A phenylalanine on a surface helix, with an arginine one turn away, marks this site on the I-type lysozyme domain of lysozyme 3 from the oyster Crassostrea virginica. The binder is an antibody Fv. Every structure here, and every gain, loss or tie, is estimated by computation rather than measured.

Target: TGIVSQQCLQCICNVESGCKAIGCHFDVNSDSCGYFQIKEGYWHDCGSPGSSWRSCANDLACASKCVQAYMSRYIGFSGCSHSCESYARIHNGGPAGCKHTNTLGYWSHVHAQGCS

Starting design: VH: EVQLVQSGAEVKKPGSSVKVSCKASGGFASNDIISWVRQAPGQGLEWMGVILPVYGLANYAQKFQGRVTITADESTSTAYMELSSLRSEDTAVYYCARTRSYHYYFDSWGQGTLVTVSS VL: NFMLTQPHSVSESPGKTVTISCTRSSGSITKNDVQWYQQRPGSAPTTVIYENNKRPSGVPDRFSGSIDSSSNSASLTISGLKTEDEADYYCQSLEILKQIYVFGGGTKLTVL

In silico complex, binder last:
């Protein structure tokens, strides 16, 4: 239940991890974890659900709640439409991600999963 | 913890602009949110707008759209509110306020800046 | 895009209980969390209730908040009133998906 449709979450999940609890992997400056490859800062922004960042990220229900809360927090600042494209680009590029051209490639991959 | 320190009182003529500053002594965390709220003499609190200072993303109350600009400078840990085309009705105490990370209440308030618009 | 309406003033005797209402004009009061702020003369506001019914550290438990969906309102209840509770009280809500903040008009509490 939230502003991101279940279909959209599935597409993002598929792109990030094949929608699996893949654990944590170093990515750029820090680890990204789980179904949606969530960084620790993202987990704090979504209200720190669950017992820990790592456990939440690797639990589909908890990670999905976190994505929903993150998008609810930032979509109003973004100035973008409330769409899967916006959510995917924000997931990839942060609160302003839906306005940055460097997230268009990411959206292309999410779109290819069958989301629009 | 974090203190929000605002610039001093100002007296302005109608039609001019004012720019009030708000310095966060502990700096801005990436998820900090700064709002601007004013209070005219004898009146209630009126929200003007909000900024996500690390990202420079702002939103404004409909009433002030077109007259208010809220910005931030991360290097100086300072947020700014500029109100243009000032009128006597804009005489008020202007506050900046911080919203905690995930919780959406104002947990820190600046001391307020009196702006007087006199003819 | 919605308004929050509060009574202009309320009064009550020390030791008694007062309730300050905050009625939402459109949409459900349950859609967005409600905060309550206390403001003494010459001072910036301070938070007494957040997320409908939670108290920040240092706020006495005689302050409580509640939501009534049937009247589409929130309430701040102060029991065991003290003269130091005399202040202006504001409710506030946030339409988080648009980052729009709304304050009620404020209520002057007199303790006599």
């Amino acid at each position: 239940t939230g502003i991101v449709s279940q279909q959209c979450l599935q597409c993002i999940c598929n792109v990030e991890s094949g929608c699996k609890a893949i654990g944590c992997h170093f990515d750029v400056n820090s680890d990204s974890c789980g179904y949606f490859q969530i960084k620790e800062g993202y987990w704090h922004d979504c209200g720190s659900p669950g017992s820990s960042w790592r456990s939440c990220a690797n639990d589909l229900a908890c990670a999905s709640k976190c994505v929903q809360a993150y998008m609810s927090r930032y979509i109003g600042f973004s100035g973008c439409s409330h769409s899967c494209e916006s959510y995917a680009r924000i997931h990839n590029g942060g609160p302003a991600g839906c306005k940055h051209t460097n997230t268009l490639g990411y959206w292309s991959h999410v779109h290819a999963q069958g989301c629009s | 913890e974090v203190q929000l320190v605002q610039s001093g009182a100002e007296v302005k003529k109608p039609g001019s602009s004012v720019k009030v500053s708000c310095k966060a002594s502990g700096g801005f965390a990436s998820n900090d949110i700064i709002s601007w709220v004013r209070q005219a003499p004898g009146q209630g609190l009126e929200w003007m707008g909000v900024i996500l200072p690390v990202y420079g993303l702002a939103n404004y109350a409909q009433k002030f759209q077109g007259r208010v600009t809220i910005t931030a400078d991360e290097s100086t840990s300072t947020a700014y509110m500029e109100l243009s085309s000032l009128r006597s009705e804009d005489t008020a105490v202007y506050y900046c306020a911080r919203t905690r990370s995930y919780h959406y209440y104002f947990d820190s308030w600046g001391q307020g800046t009196l702006v007087t618009v006199s003819s | 895009n919605f308004m929050l309406t509060q009574p202009h003033s309320v009064s009550e005797s020390p030791g008694k209980t007062v309730t300050i209402s905050c009625t939402r004009s459109s949409g459900s009061i349950t859609k967005n969390d409600v905060q309550w702020y206390q403001q003494r003369p010459g001072s910036a506001p301070t938070t007494v209730i957040y997320e409908n019914n939670k108290r920040p550290s240092g706020v006495p438990d005689r302050f409580s908040g509640s939501i009534d969906s049937s009247s589409n309102s929130a309430s701040l209840t102060i029991s065991g009133l003290k003269t130091e509770d005399e202040a202006d009280y504001y409710c506030q809500s946030l339409e988080i998906l648009k980052q729009i903040y709304v304050f009620g008009g404020g209520t002057k509490l007199t303790v006599l």

Heavy- and light-chain residues carry the prefixes H: and L:, and target residues carry none. Numbering is sequential along each chain.

At the start, H:Ile33, H:Val50, H:Leu52 and H:Leu57 surround Phe77, while H:Tyr55 rests on Pro95. Arg73 forms hydrogen bonds with H:Asn31, H:Ser101, H:Tyr104 and L:Gln99, and L:Leu97 lies against Ile3 and Ser72. Each design is made from, and compared with, the best one so far, called the working design.

## Design 1

Q: What does L:Ile96Thr/L:Gln99Met do in CDR-L3?

A: The pair is predicted to impair binding and is dropped. Methionine keeps glutamine's packing against Gly76 and Phe77 but loses its hydrogen bond to the Arg73 backbone. L:Ile96 only grazes Ser72 and Arg73, and threonine grazes Gly76 instead. The missing bond may matter, but neither mutation can be singled out.

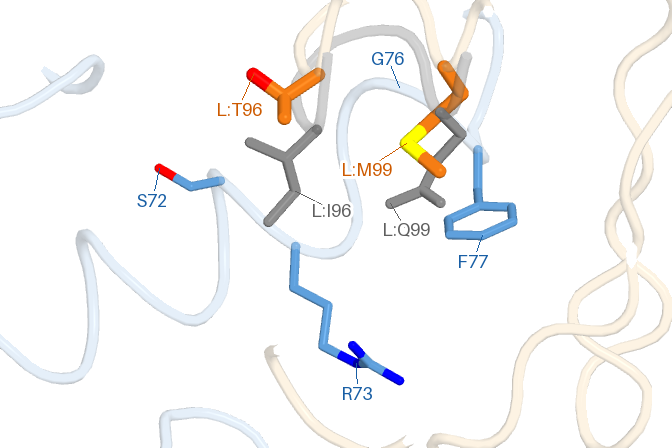
L:Ile96Thr/L:Gln99Met, with old side chains in gray, new ones in orange, and the target's Ser72, Arg73, Gly76 and Phe77 in blue. Each close-up shows one of several predicted models, with close polar atoms joined by dashes; the text counts only contacts that most of the models share.

## Design 2

Q: How does H:Tyr104Asp, a new negative charge in CDR-H3, fare?

A: Predicted binding is essentially unchanged, so tyrosine stays. Its hydrogen bond to Arg73 gives way to a faint contact, despite aspartate's complementary charge. New contacts nearby may compensate: H:Ser30 and H:Asn31 with Asp45, and H:Ile33 with Arg73.

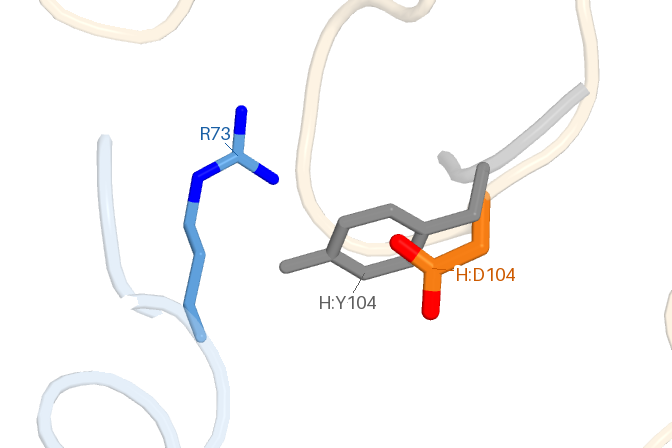
H:Tyr104Asp beside Arg73.

## Design 3

Q: What follows from the larger side chains of H:Leu52Tyr/H:Tyr104Trp?

A: Predicted affinity falls steeply, and neither is kept. H:Leu52 in CDR-H2 normally nestles among Tyr74, Phe77 and Pro95, while H:Tyr104 bonds to Arg73. The variant cannot be placed reliably on the target, so crowding is only a guess.

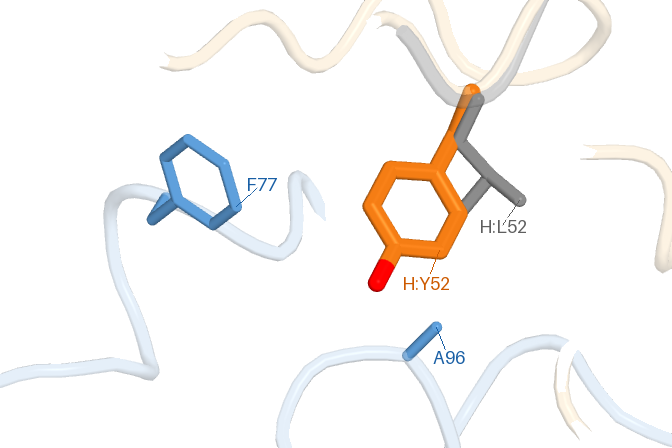
H:Leu52Tyr near Phe77 and Ala96, with the old binder laid onto the new pose.

## Design 4

Q: Does reversing a charge with L:Lys98Asp matter?

A: It is computed to be probably unfavorable, and lysine remains. Lysine merely brushes Gly76, and aspartate brushes Gly76 and His82. Elsewhere, H:Tyr102 loses its packing against Gly47, but the contacts offer no clear explanation.

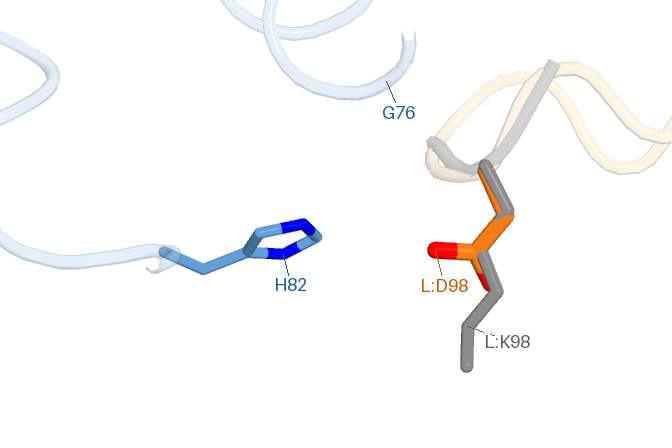
L:Lys98Asp near Gly76 and His82.

## Design 5

Q: How does H:Leu52Met/H:Tyr102His compare?

A: It is expected to be a far weaker binder and is set aside. It replaces both the leucine against Tyr74, Phe77 and Pro95 and the tyrosine against Cys46, Gly47 and Ala69. Without a trustworthy model of the new complex, the cause stays unresolved.

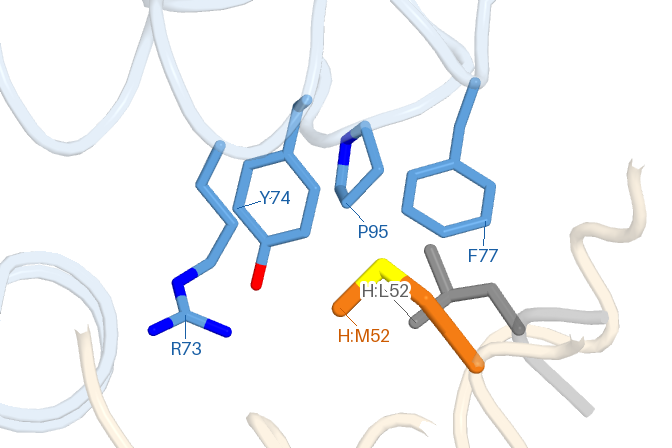
H:Leu52Met with Arg73, Tyr74, Phe77 and Pro95.

## Design 6

Q: What does H:Tyr102Pro do in CDR-H3?

A: Predicted affinity rises, and this becomes the working design. Proline gives up tyrosine's contacts with Cys46 and Ala69, keeps Gly47, and hydrogen-bonds to Arg73 through its backbone. The H:His103 backbone also bonds to Arg73 as H:Asn31 lets go, and H:Ser101 bonds to Asp45. Proline's restrictive ring may hold the loop in a shape suited to these polar partners.

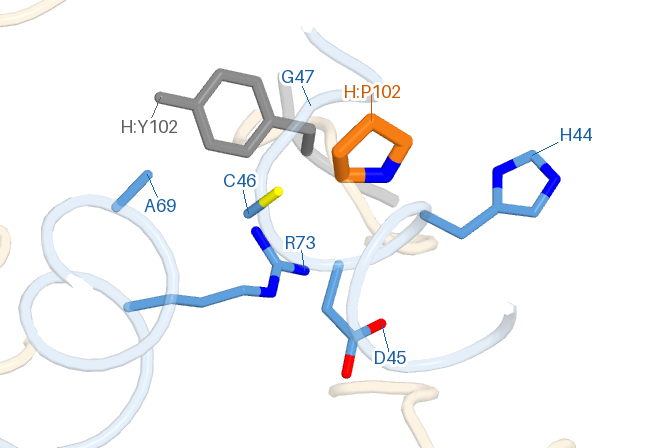
H:Tyr102Pro with Asp45, Cys46, Gly47, Ala69 and Arg73.

## Design 7

Q: What is the effect of H:Leu57Val in CDR-H2?

A: Predicted binding is reduced, so leucine is retained. Leucine spans Phe77, Pro95 and Ala96, whereas valine reaches only Phe77. Both are hydrophobic, which suggests that length is needed to bridge the target's helix and the neighboring loop.

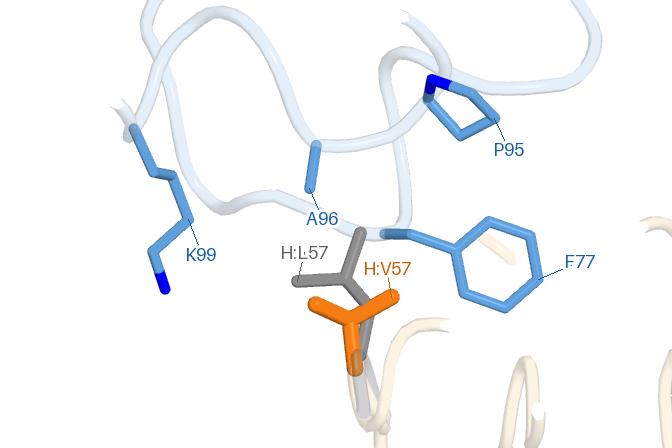
H:Leu57Val with Phe77, Pro95, Ala96 and Lys99.

## Design 8

Q: What comes of H:Ile33Val/H:Pro102Tyr?

A: The combination is computed to be unfavorable and is discarded. Valine in CDR-H1 still touches Phe77, as isoleucine does. Tyrosine keeps Gly47 but loses proline's backbone bond to Arg73, and the bonds from H:Ser101 to Asp45 and H:His103 to Arg73 also disappear. Undoing design 6 is a plausible cause, though valine may contribute.

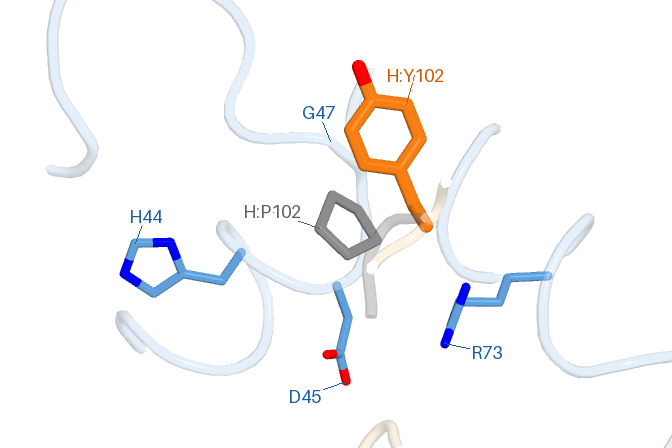
H:Pro102Tyr with His44, Asp45, Gly47 and Arg73.

## Design 9

Q: How does the polar-to-hydrophobic swap H:Ser101Ile fare?

A: Predicted affinity stays about level, and serine remains. Isoleucine trades the hydrogen bond to Asp45 for packing against Asp45 and Tyr74, while the backbones of H:Pro102 and H:His103 release Arg73. The added packing may roughly offset the lost bonds.

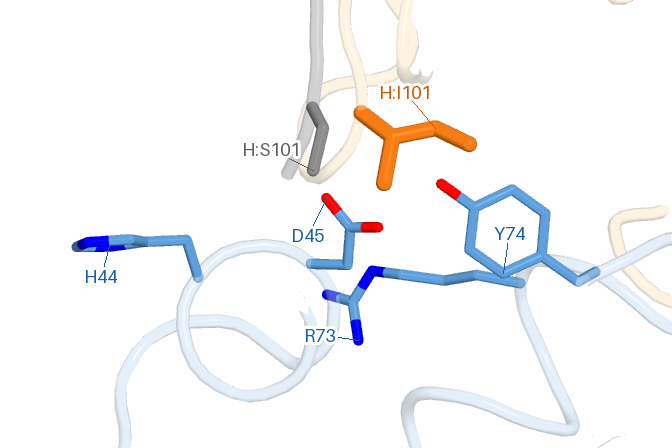
H:Ser101Ile with His44, Asp45, Arg73 and Tyr74.

## Design 10

Q: What happens when L:Gln99Tyr introduces an aromatic ring?

A: The mutation is predicted to impair binding and is not kept. Tyrosine touches Phe77 but loses both the Gly76 contact and the bond to the Arg73 backbone. Its ring may be too bulky to settle against the helix.

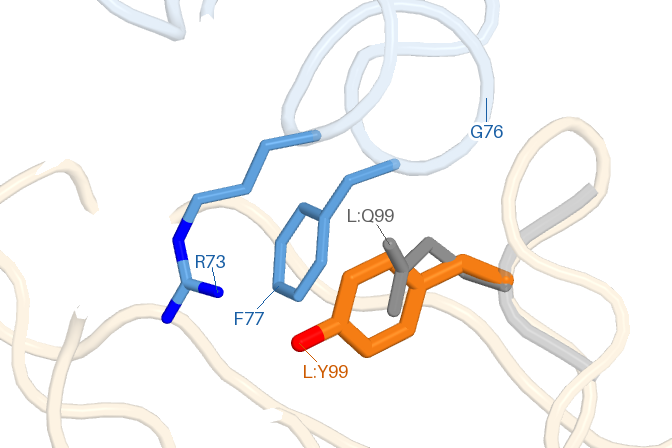
L:Gln99Tyr beside Arg73, Gly76 and Phe77.

## Design 11

Q: What do the smaller side chains of H:Thr99Ser/L:Gln99Ala do?

A: Predicted binding is slightly improved, and both mutations enter the working design. Alanine stays against Gly76 and Phe77 without glutamine's bond to Arg73. H:Thr99 only skims Arg73, and serine has no lasting target contact. Meanwhile H:Leu57 gains Ser78 and Lys99, and L:Ile96 gains Phe77. Trimming may let these neighbors settle closer, though the credit cannot be divided here.

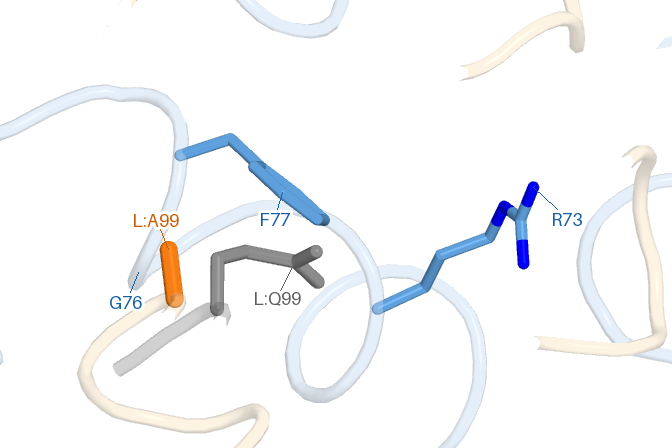
L:Gln99Ala beside Arg73, Gly76 and Phe77.

## Design 12

Q: How does L:Ile96Thr behave as a single mutation?

A: It is expected to give a slightly stronger binder and is carried forward. Isoleucine packs against Arg73 and Phe77, whereas threonine only grazes Ser72, Arg73 and Gly76, so the contacts do not explain the gain. The result hints that design 1 suffers from its methionine, although the surrounding sequence differs.

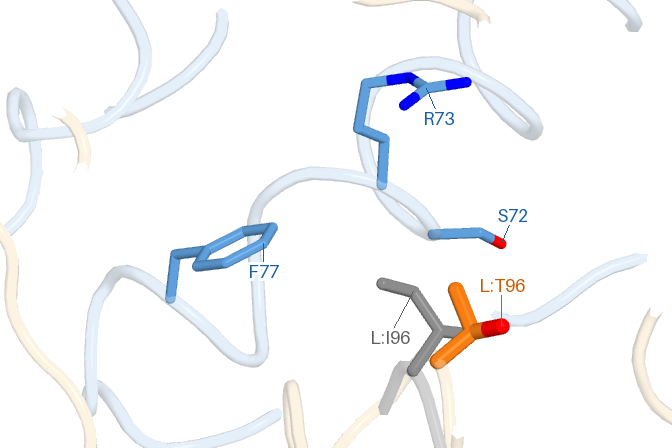
L:Ile96Thr near Ser72, Arg73 and Phe77.

## Design 13

Q: What if L:Ala99Gln now puts glutamine back?

A: Predicted affinity falls sharply, so alanine stays. Glutamine regains its bond to the Arg73 backbone, and CDR-H3 gains hydrogen bonds too. However, the Gly76 contact goes, and H:Leu57 loses Ser78 and Lys99. In this background, the close fit that alanine allows seems to outweigh extra hydrogen bonds.

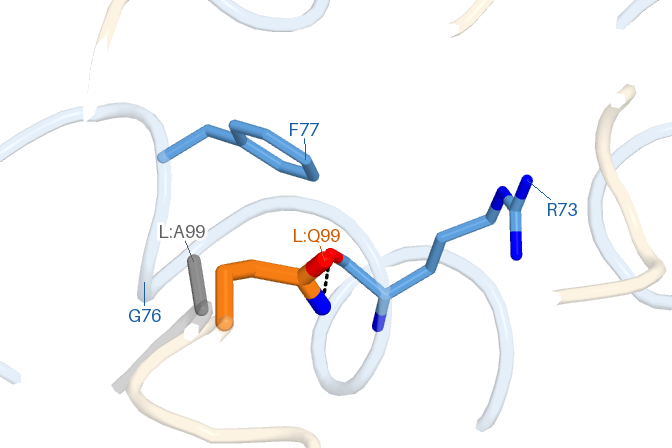
L:Ala99Gln beside Arg73, Gly76 and Phe77.

## Design 14

Q: What does H:Leu52His do?

A: It is computed to be strongly unfavorable and is rejected. Leucine lies against both Tyr74 and Phe77, while histidine keeps only Tyr74. A flat, polar ring is probably a poor substitute for a branched hydrocarbon on this aromatic patch. Designs 3 and 5 fit a preference for leucine, but only this one isolates the position.

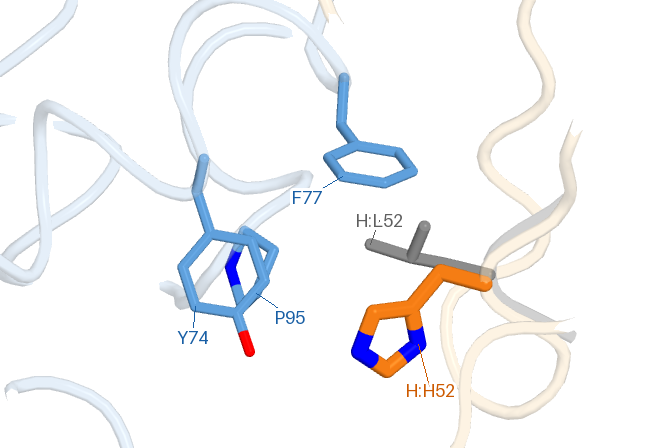
H:Leu52His with Tyr74, Phe77 and Pro95.

## Design 15

Q: How does H:Ser101Pro, next to the existing proline, fare?

A: Predicted binding is greatly reduced, and serine is retained. Proline still packs against Arg73 but loses serine's hydrogen bonds to Asp45 and Arg73. H:Pro102 also loses its contacts with Gly47 and Arg73, and H:Tyr104 leaves Arg73. Since isoleucine is tolerated here, a distorted loop is a likelier cause than the missing hydroxyl alone.

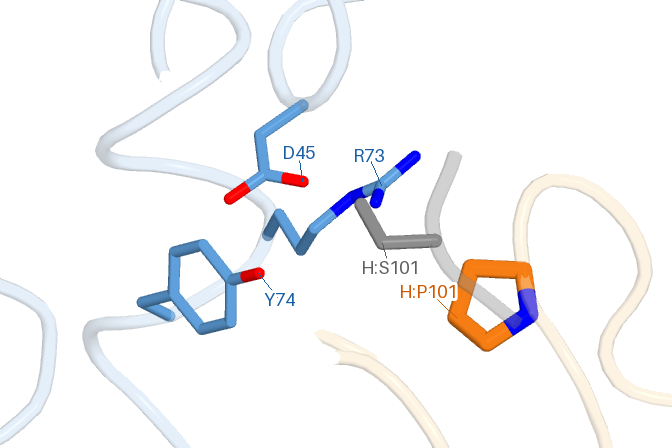
H:Ser101Pro with Asp45, Arg73 and Tyr74.

## Design 16

Q: What results from H:Tyr104Asp/L:Ala99Gln?

A: This is expected to be a much weaker binder, and the working design stands. Aspartate replaces tyrosine's packing against Arg73 with a salt bridge, and glutamine bonds to the Arg73 backbone. Yet H:Leu57 again loses Ser78 and Lys99. Design 13 suggests that glutamine is enough to explain the drop, which the salt bridge does not rescue.

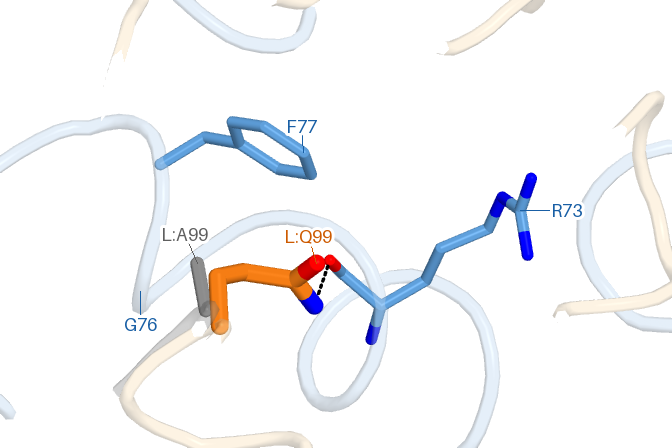
L:Ala99Gln with Arg73, Gly76 and Phe77.

## Design 17

Q: How does the pairing H:Ser101Ile/H:Tyr104Asp compare?

A: Predicted binding is about the same, so neither mutation is adopted. Isoleucine exchanges serine's bonds to Asp45 and Arg73 for packing against Asp45 and Tyr74. Aspartate forms a salt bridge with Arg73 in place of tyrosine's packing. These appear to be comparable ways of engaging the same patch.

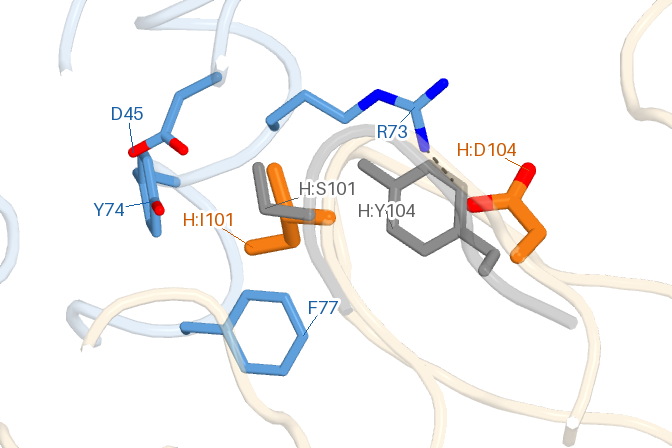
H:Ser101Ile/H:Tyr104Asp with Asp45, Arg73, Tyr74 and Phe77.

## What the predictions favor

Design 12 is the best overall. It carries H:Thr99Ser/H:Tyr102Pro/L:Ile96Thr/L:Gln99Ala, has a confidently modelled interface, and is predicted to bind far better than the start.

Final design: VH: EVQLVQSGAEVKKPGSSVKVSCKASGGFASNDIISWVRQAPGQGLEWMGVILPVYGLANYAQKFQGRVTITADESTSTAYMELSSLRSEDTAVYYCARSRSPHYYFDSWGQGTLVTVSS VL: NFMLTQPHSVSESPGKTVTISCTRSSGSITKNDVQWYQQRPGSAPTTVIYENNKRPSGVPDRFSGSIDSSSNSASLTISGLKTEDEADYYCQSLETLKAIYVFGGGTKLTVL

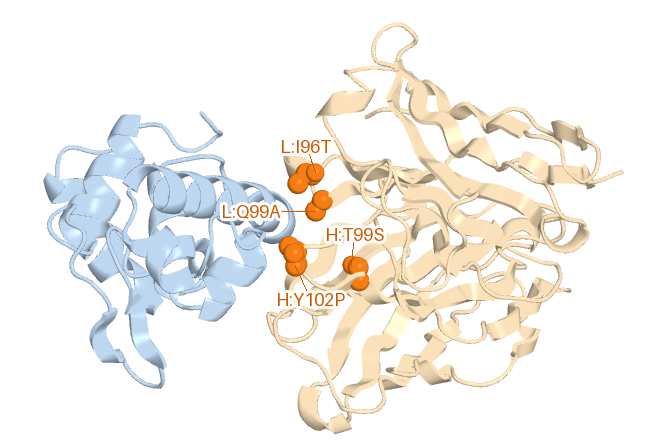
The whole final complex, with the target in pale blue, the binder in pale orange, and side chains that differ from the start as orange spheres.

Around Phe77, the predictions favor a hydrophobic cradle of H:Ile33, H:Val50, H:Leu52 and H:Leu57, flanked by H:Tyr55 on Pro95 and L:Leu97 on Ile3 and Ser72. Leucine is preferred at H:52, where it spans Tyr74 and Phe77, and at H:57, where it reaches Pro95 and Ala96. In the final background, small residues suit CDR-L3: alanine at L:99 against Gly76 and Phe77 and, more mildly, threonine at L:96.

Around Arg73 and Asp45, the shape of CDR-H3 seems to matter most, with proline at H:102 presenting its backbone to the arginine. Its neighbors allow a choice between hydrogen bonding, packing and charge pairing: serine or isoleucine at H:101, and tyrosine or aspartate at H:104.

The predictions argue against histidine at H:52, a shorter side chain at H:57, proline at H:101, bulk at L:99 and, less certainly, aspartate at L:98. They also disfavor adding hydrogen bonds or a salt bridge at the expense of close packing around the Phe77 helix.